Side-chain requirements of a minibinder against a bacterial GIY-YIG domain-containing protein

The site on this bacterial GIY-YIG domain-containing protein posed a problem of mixed chemistry. Arginines surrounded a tryptophan and an isoleucine, with hydroxyl groups and a few carboxylates interspersed. A binder had to cover the nonpolar surface while compensating the polar groups for the water they lost.

Target sequence: MNEGWQLYIVQTAAGALYTGITTDVTRRVEQHAAGRGARALRGRGPLALVYRCDAGDRAAASRLEYQVKQLSRQQKLRLVAQQPDCLVSWLTQAG

Starting minibinder, 86 residues: QSEEQIVNELYDEMLDLSDESIDLKEFKRNAMRFLKRNFRRDGIAAKILLRVLKDFKIRAKLNVKSPKIDKMFSDLEEFVIDLANQ

Folding the sequences together gives this model.
Amino acid sequence: MNEGWQLYIVQTAAGALYTGITTDVTRRVEQHAAGRGARALRGRGPLALVYRCDAGDRAAASRLEYQVKQLSRQQKLRLVAQQPDCLVSWLTQAG
Amino acid sequence: QSEEQIVNELYDEMLDLSDESIDLKEFKRNAMRFLKRNFRRDGIAAKILLRVLKDFKIRAKLNVKSPKIDKMFSDLEEFVIDLANQ
Repeated sequence: MNEGWQLYIVQTAAGALYTGITTDVTRRVEQHAAGRGARALRGRGPLALVYRCDAGDRAAASRLEYQVKQLSRQQKLRLVAQQPDCLVSWLTQAG
Repeated sequence: QSEEQIVNELYDEMLDLSDESIDLKEFKRNAMRFLKRNFRRDGIAAKILLRVLKDFKIRAKLNVKSPKIDKMFSDLEEFVIDLANQ
């Protein structure tokens, strides 16, 4: 259960990308879509889940969240387009 | 429900509070309400709440470079300890 975290990326109607981590992506995305989630996503629907992956335990997921949030928009779009199964490997190679 | 599952669920709820709060002051108020509810209503042990705060502080310091972070988490930890000593 320590490895039950997932990293996900949602895209807004305007095309903005939001990165999060959670133990239940379906529940969290539904909260975002209902306006009960992140302030950055309020009123920005419809939202699309454009990426998700297993992120390991809480500490590993938090590190991945930070790394993905540091990516440029173009790097995030490339990540979404490539849909890597192993985000750690992708981040190491893509830089 | 294992202790690790409880810690994960509480941590995930703190992520929700962080995302929904406008600033550190609002987050602190929401966190105090959350901690009190989990301790008194749901019977979650103080040691578990302190563990969640420790792990969340680590994440918060990565994402927010503010000297107020250490003080805020110290206040939250003291709040939990005070709840347990009532």

All structures and effects described here were computed, so a prediction rather than an assay decided each outcome. Each design was made from, and compared with, the best one so far, called the reference. Substituted residues belong to the binder, and the partners they contact belong to the target.

1. R59Y replaced an arginine in binder helix 3 that formed a salt bridge with target Glu65 and lay near the like charge of Lys69. The mutant's predicted binding was diminished. Tyr59 only grazed Ser62 and Glu65, and binder Tyr11 lost its hydrogen bond to Ser62. The salt bridge was probably worth more than any relief from repulsion.

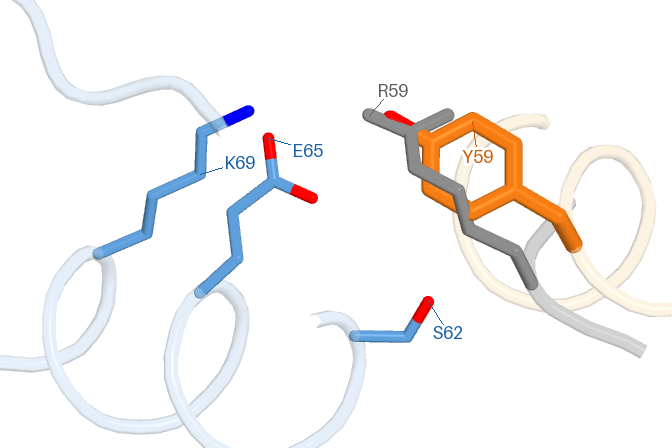
R59Y beside target Ser62, Glu65 and Lys69, with the old side chain in gray, the new one in orange and target residues in blue. Only one of the repeated predictions is pictured each time, with dashes for its possible hydrogen bonds; the text counts only contacts that most of the models share.

2. Y11F/K25D/R51E altered three helices. Tyr11 had rested against target Trp5 and Arg58 and hydrogen-bonded to Ser62, Lys25 had no steady partner, and Arg51 lay close to Arg58. For target binding, the combination was predicted to be beneficial, and it became the reference. Phe11 kept the packing without the hydrogen bond, Asp25 made no steady contact, and Glu51 paired with Arg58. Turning repulsion into attraction was a plausible cause, although no substitution was isolated.

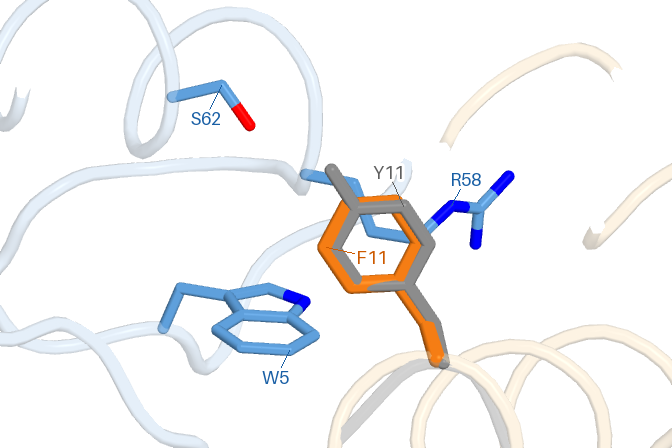
Y11F with target Trp5, Arg58 and Ser62.

3. D12T changed a helix 1 aspartate that touched target Trp5, hydrogen-bonded to Thr22 and Thr23, and paired with Arg27. The variant's affinity was estimated to be far lower than that of the reference. The binder shifted, Thr12 made only glancing contacts, and binder Asp16 lost its bridge to Arg27. The short, branched side chain apparently could not reproduce the hydrogen bonds.

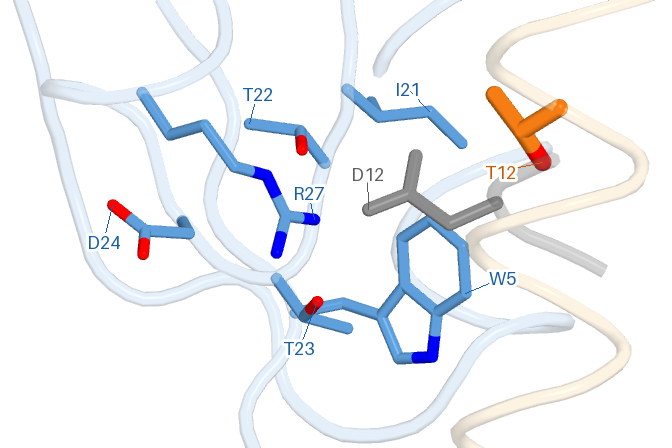
D12T with target Trp5, Thr22, Thr23 and Arg27.

4. E20I/D55N/L62T replaced Glu20, which made a backbone hydrogen bond with target Arg39; Asp55, which paired with Arg58; and Leu62, which lay against Ser62, Arg63 and Tyr66. With these in place, predicted binding fell sharply. The binder could not be placed reliably, so new contacts were unknown. Removing acids and nonpolar bulk together may have cost too much.

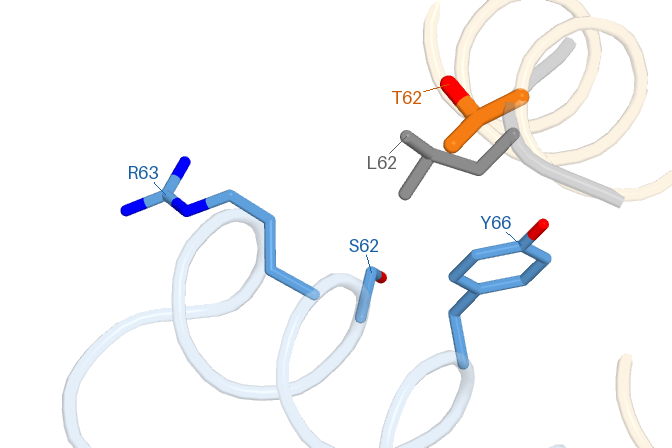
L62T with target Ser62, Arg63 and Tyr66.

5. D12N put an amide in place of the carboxylate that engaged target Thr22, Thr23 and Arg27. The mutant's modelled binding was preserved, and the reference was retained. Asn12 lost the salt bridge but still touched Trp5 and hydrogen-bonded to both threonines. Set beside D12T, this suggested that shape and hydrogen bonding mattered more here than charge.

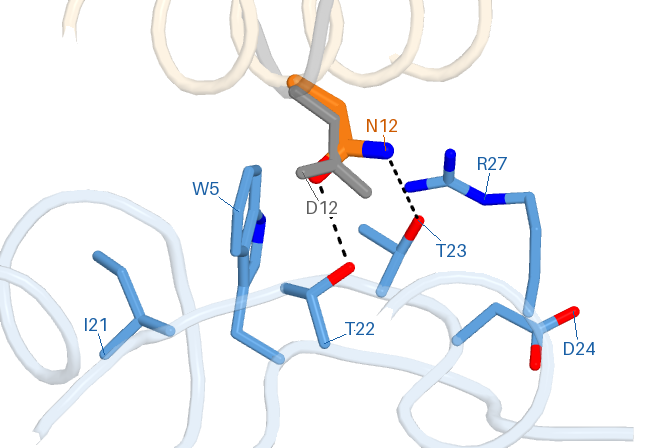
D12N with target Trp5, Thr22, Thr23 and Arg27.

6. E51R/D55N/R59A changed helix 3, where Glu51 and Asp55 paired with target Arg58, and Arg59 with Glu65. As far as binding went, the set was computed to be severely detrimental. No dependable bound arrangement emerged. Losing this helix's salt bridges while returning a positive charge near Arg58 was the likely cause.

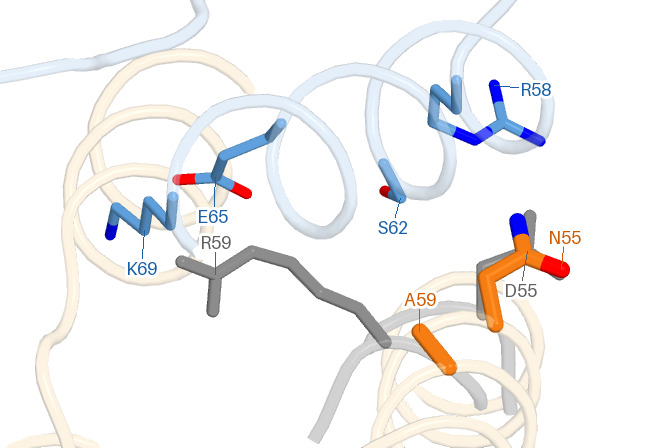
R59A and D55N, laid onto the reference pose, with target Arg58, Ser62, Glu65 and Lys69.

7. V7S/D19L/R59K replaced Val7, which touched target Arg58; Asp19, which bonded to Tyr18, Arg28 and the Arg39 backbone; and Arg59, the partner of Glu65. Affinity was estimated to be far below that of the reference. Ser7 hydrogen-bonded to Arg58 and Lys59 kept the salt bridge, while Leu19 kept the backbone bond but lost the polar side-chain contacts. Binder Glu4 and Glu51 also parted from Arg58. Position 19 was a reasonable suspect, though not a proven one.

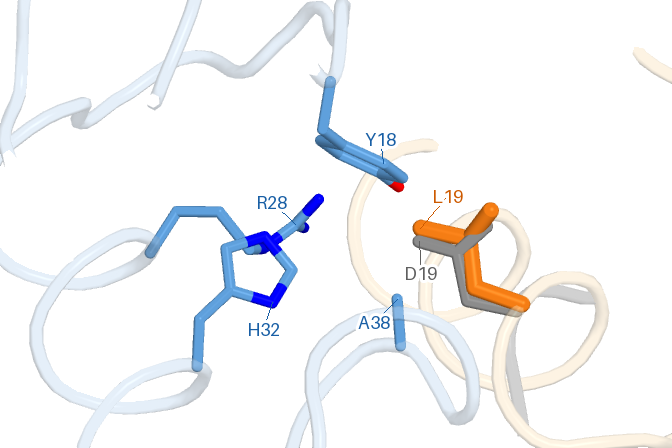
D19L with target Tyr18, Arg28, His32 and Ala38.

8. E4D shortened an acid early in helix 1 that hydrogen-bonded to target Asn2 and paired with Arg58. With E4D in place, predicted binding stayed level, and the substitution was not kept. Asp4 left Asn2 and approached the like charge of target Glu3, but held the bridge to Arg58, which seemed sufficient.

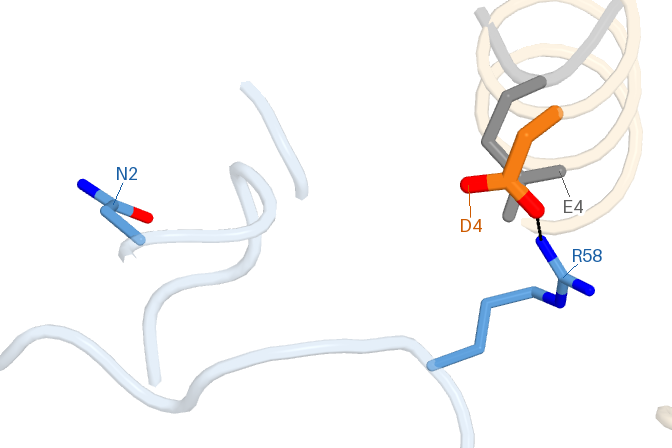
E4D with target Asn2 and Arg58.

9. I22V trimmed a loop residue that only brushed target Arg39. The mutant's predicted binding was enhanced, and it became the reference. Val22 settled against Arg39, while binder Glu20 and Asn63 gained contacts with target Gly37 and Tyr66, respectively. Binder Glu20 and Glu26 gave up polar bonds to Arg39. The smaller side chain may have let the loop sit more snugly.

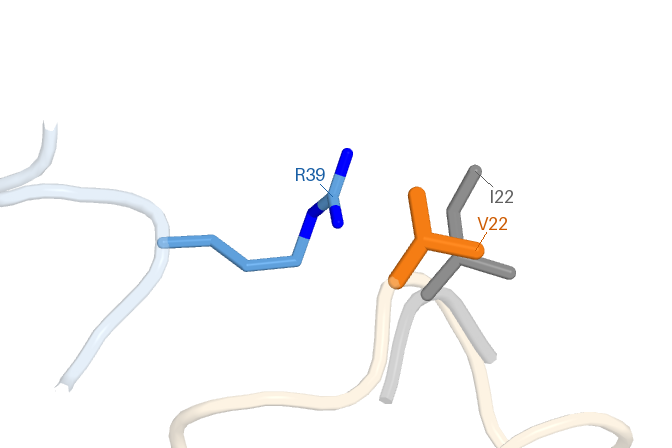
I22V with target Arg39.

10. R59Y, now on the new reference, replaced the arginine that touched target Ser62 and paired with Glu65. For binding, it was predicted to be detrimental. Tyr59 lay against both residues and hydrogen-bonded to Glu65, but binder Glu20 lost Arg28 and Gly37, and binder Asn63 lost Tyr66. A neutral hydrogen bond appeared a poor substitute for the ion pair.

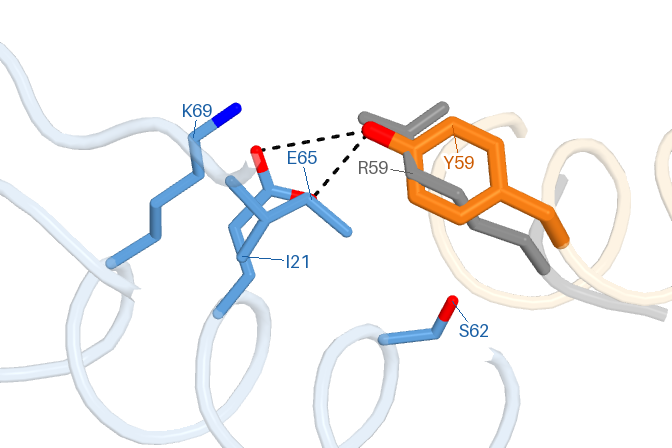
R59Y with target Ile21, Ser62, Glu65 and Lys69.

11. D12S replaced the aspartate held by target Thr22, Thr23 and Arg27. The variant's affinity was estimated to be lower than that of the reference. Ser12 retained only the contact with Trp5. Unlike asparagine, serine was presumably too short to reach the threonines.

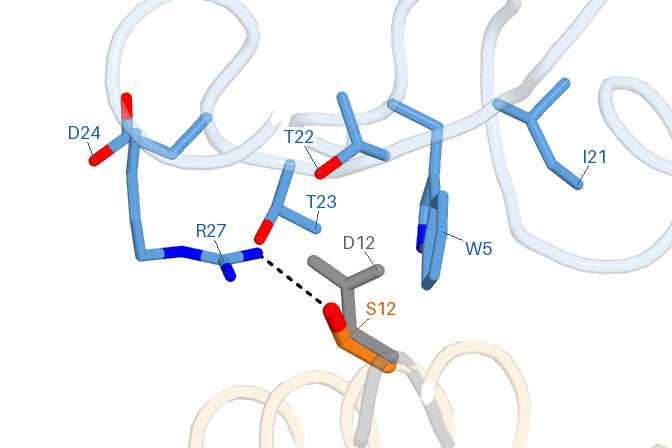
D12S with target Trp5, Thr22, Thr23 and Arg27.

12. E4D/D16E/R59I altered residues that formed salt bridges: Glu4 with target Arg58, Asp16 with Arg27 and Arg28, and Arg59 with Glu65. With all three in place, modelled binding fell steeply. Asp4 scarcely reached Arg58, Glu16 bridged only to Arg27, and Ile59 touched only Ser62. The accumulated loss of ion pairs probably accounted for the fall.

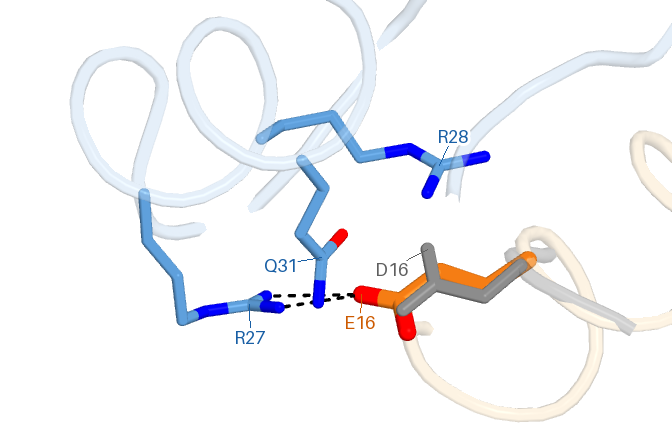
D16E with target Arg27, Arg28 and Gln31.

13. E4R reversed the charge of a glutamate paired with target Arg58. The mutant's computed binding was diminished. Arg4 made only marginal contact with Arg58. Since aspartate alone had been tolerated, the position seemed to favor negative charge more than a particular length.

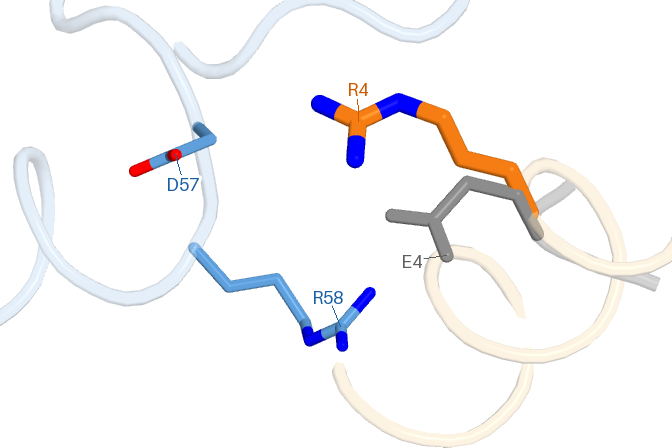
E4R with target Asp57 and Arg58.

14. L62F enlarged a helix 3 leucine lying against target Ser62 and Tyr66. As far as binding went, it was predicted to be neutral and was not carried forward. Phe62 kept both contacts and added Arg63, while binder Asn63 lost Tyr66. The gain and loss may have offset each other.

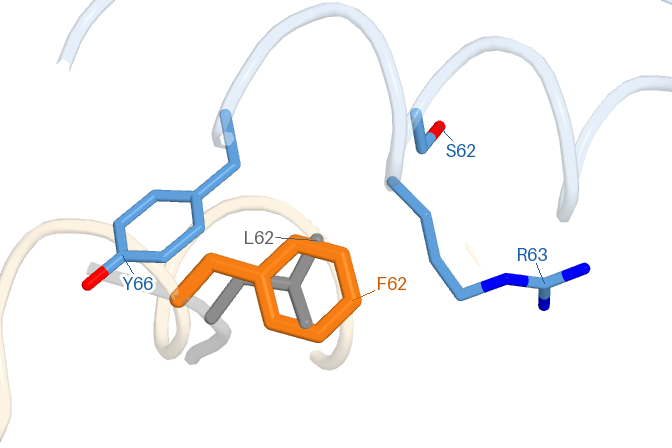
L62F with target Ser62, Arg63 and Tyr66.

15. V7I/E51R/R59Y replaced Val7 and Glu51, both in contact with target Arg58, and Arg59, which paired with Glu65. Estimated affinity was lower than that of the reference. Ile7 only skimmed Arg58, Arg51 brought a like charge near it, and Tyr59 hydrogen-bonded to Glu65. Poorer charge matching along helix 3 was a likely explanation, but the contributions could not be separated.

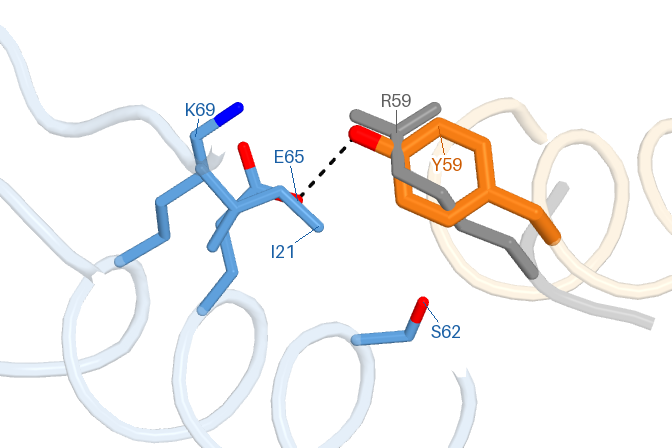
R59Y with target Ile21, Ser62, Glu65 and Lys69.

16. F11K/D19Q/L62N changed Phe11, which covered target Trp5 and Arg58; Asp19, which bonded to Tyr18 and Arg28; and Leu62, which met Ser62 and Tyr66. With these in place, predicted binding dropped greatly, and no trustworthy complex was obtained. Making two nonpolar contacts polar while neutralizing an acid plausibly undermined several parts of the interface at once.

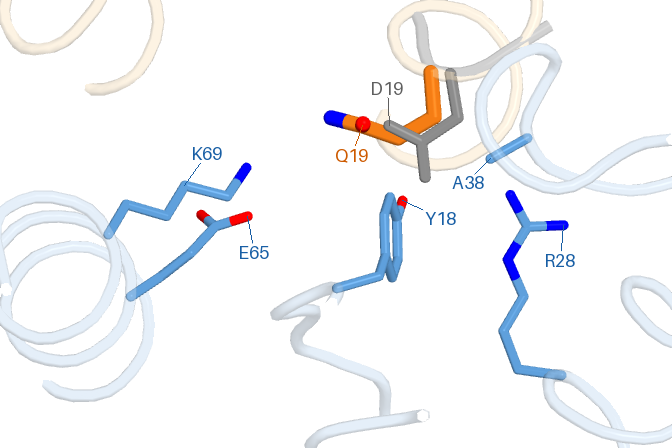
D19Q, laid onto the reference pose, with target Tyr18, Arg28 and Ala38.

17. D16E alone lengthened the helix 1 acid that bridged target Arg27 and Arg28. The mutant's predicted binding was preserved, and the reference stood. Glu16 paired with Arg27 and still lay against Arg28, although both it and binder Glu20 lacked their former bridges to Arg28. With E4D also neutral alone, the decline in design 12 pointed to R59I or to a combined effect.

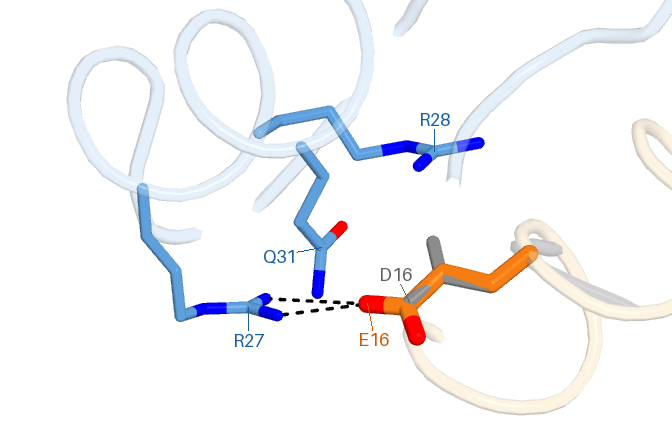
D16E with target Arg27, Arg28 and Gln31.

18. E3D/V7I/D25K changed Val7, which touched target Arg58, and two residues without steady partners. For binding, the set was computed to be neutral and was not adopted. Ile7 rested on Arg58, while Asp3 and Lys25 made no lasting contact. Binder Glu51 lost its bridge to Arg58 as binder Glu26 gained one to Arg39, perhaps in compensation. The charge at position 25 appeared to matter little.

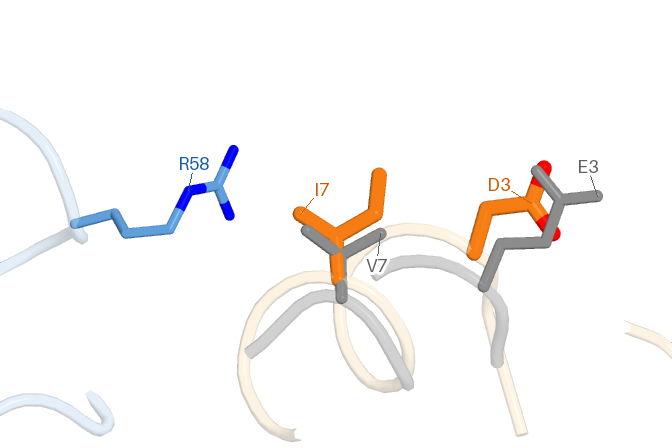
V7I and E3D with target Arg58.

The best design overall was design 9, which carried Y11F/I22V/K25D/R51E. It was predicted to bind far better than the starting minibinder, and its interface was modelled with confidence.

Final sequence: QSEEQIVNELFDEMLDLSDESVDLDEFKRNAMRFLKRNFRRDGIAAKILLEVLKDFKIRAKLNVKSPKIDKMFSDLEEFVIDLANQ

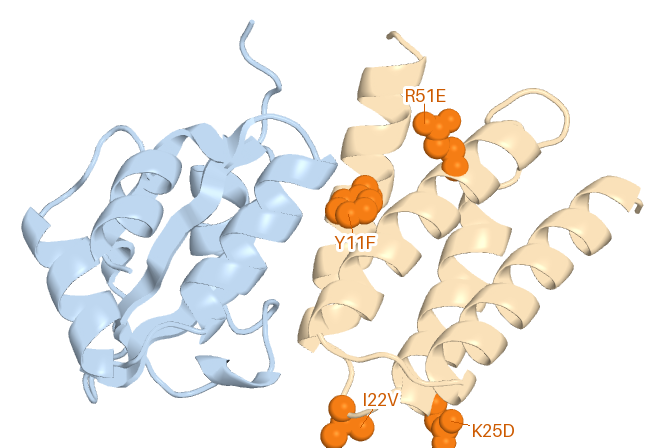
The final complex, with the target in pale blue, the binder in pale orange and side chains that differ from the start as orange spheres.

Taken together, the predictions favored an acidic binder face around a compact nonpolar patch. In helix 1, Asn8, Phe11 and Leu15 covered target Trp5, although Asn8 and Leu15 were never varied. Position 12 called for aspartate or asparagine, able to hydrogen-bond to target Thr22 and Thr23. Acids at 16, 19 and 20 met the target's Arg27 and Arg28 patch, and acids at 4, 51 and 55 surrounded Arg58. Either acid served at 4 or 16 when changed singly. Position 59 was the exception, favoring a positive side chain opposite target Glu65. Valine was preferred to isoleucine at 22, either could serve at 7, and leucine or phenylalanine suited 62.

The predictions disfavored threonine or serine at 12, tyrosine at 59 and positive charge near target Arg58. Removing the acids at 19 or 55, or placing lysine at 11 or small polar residues at 62, also accompanied large predicted losses, though only in combination with other substitutions.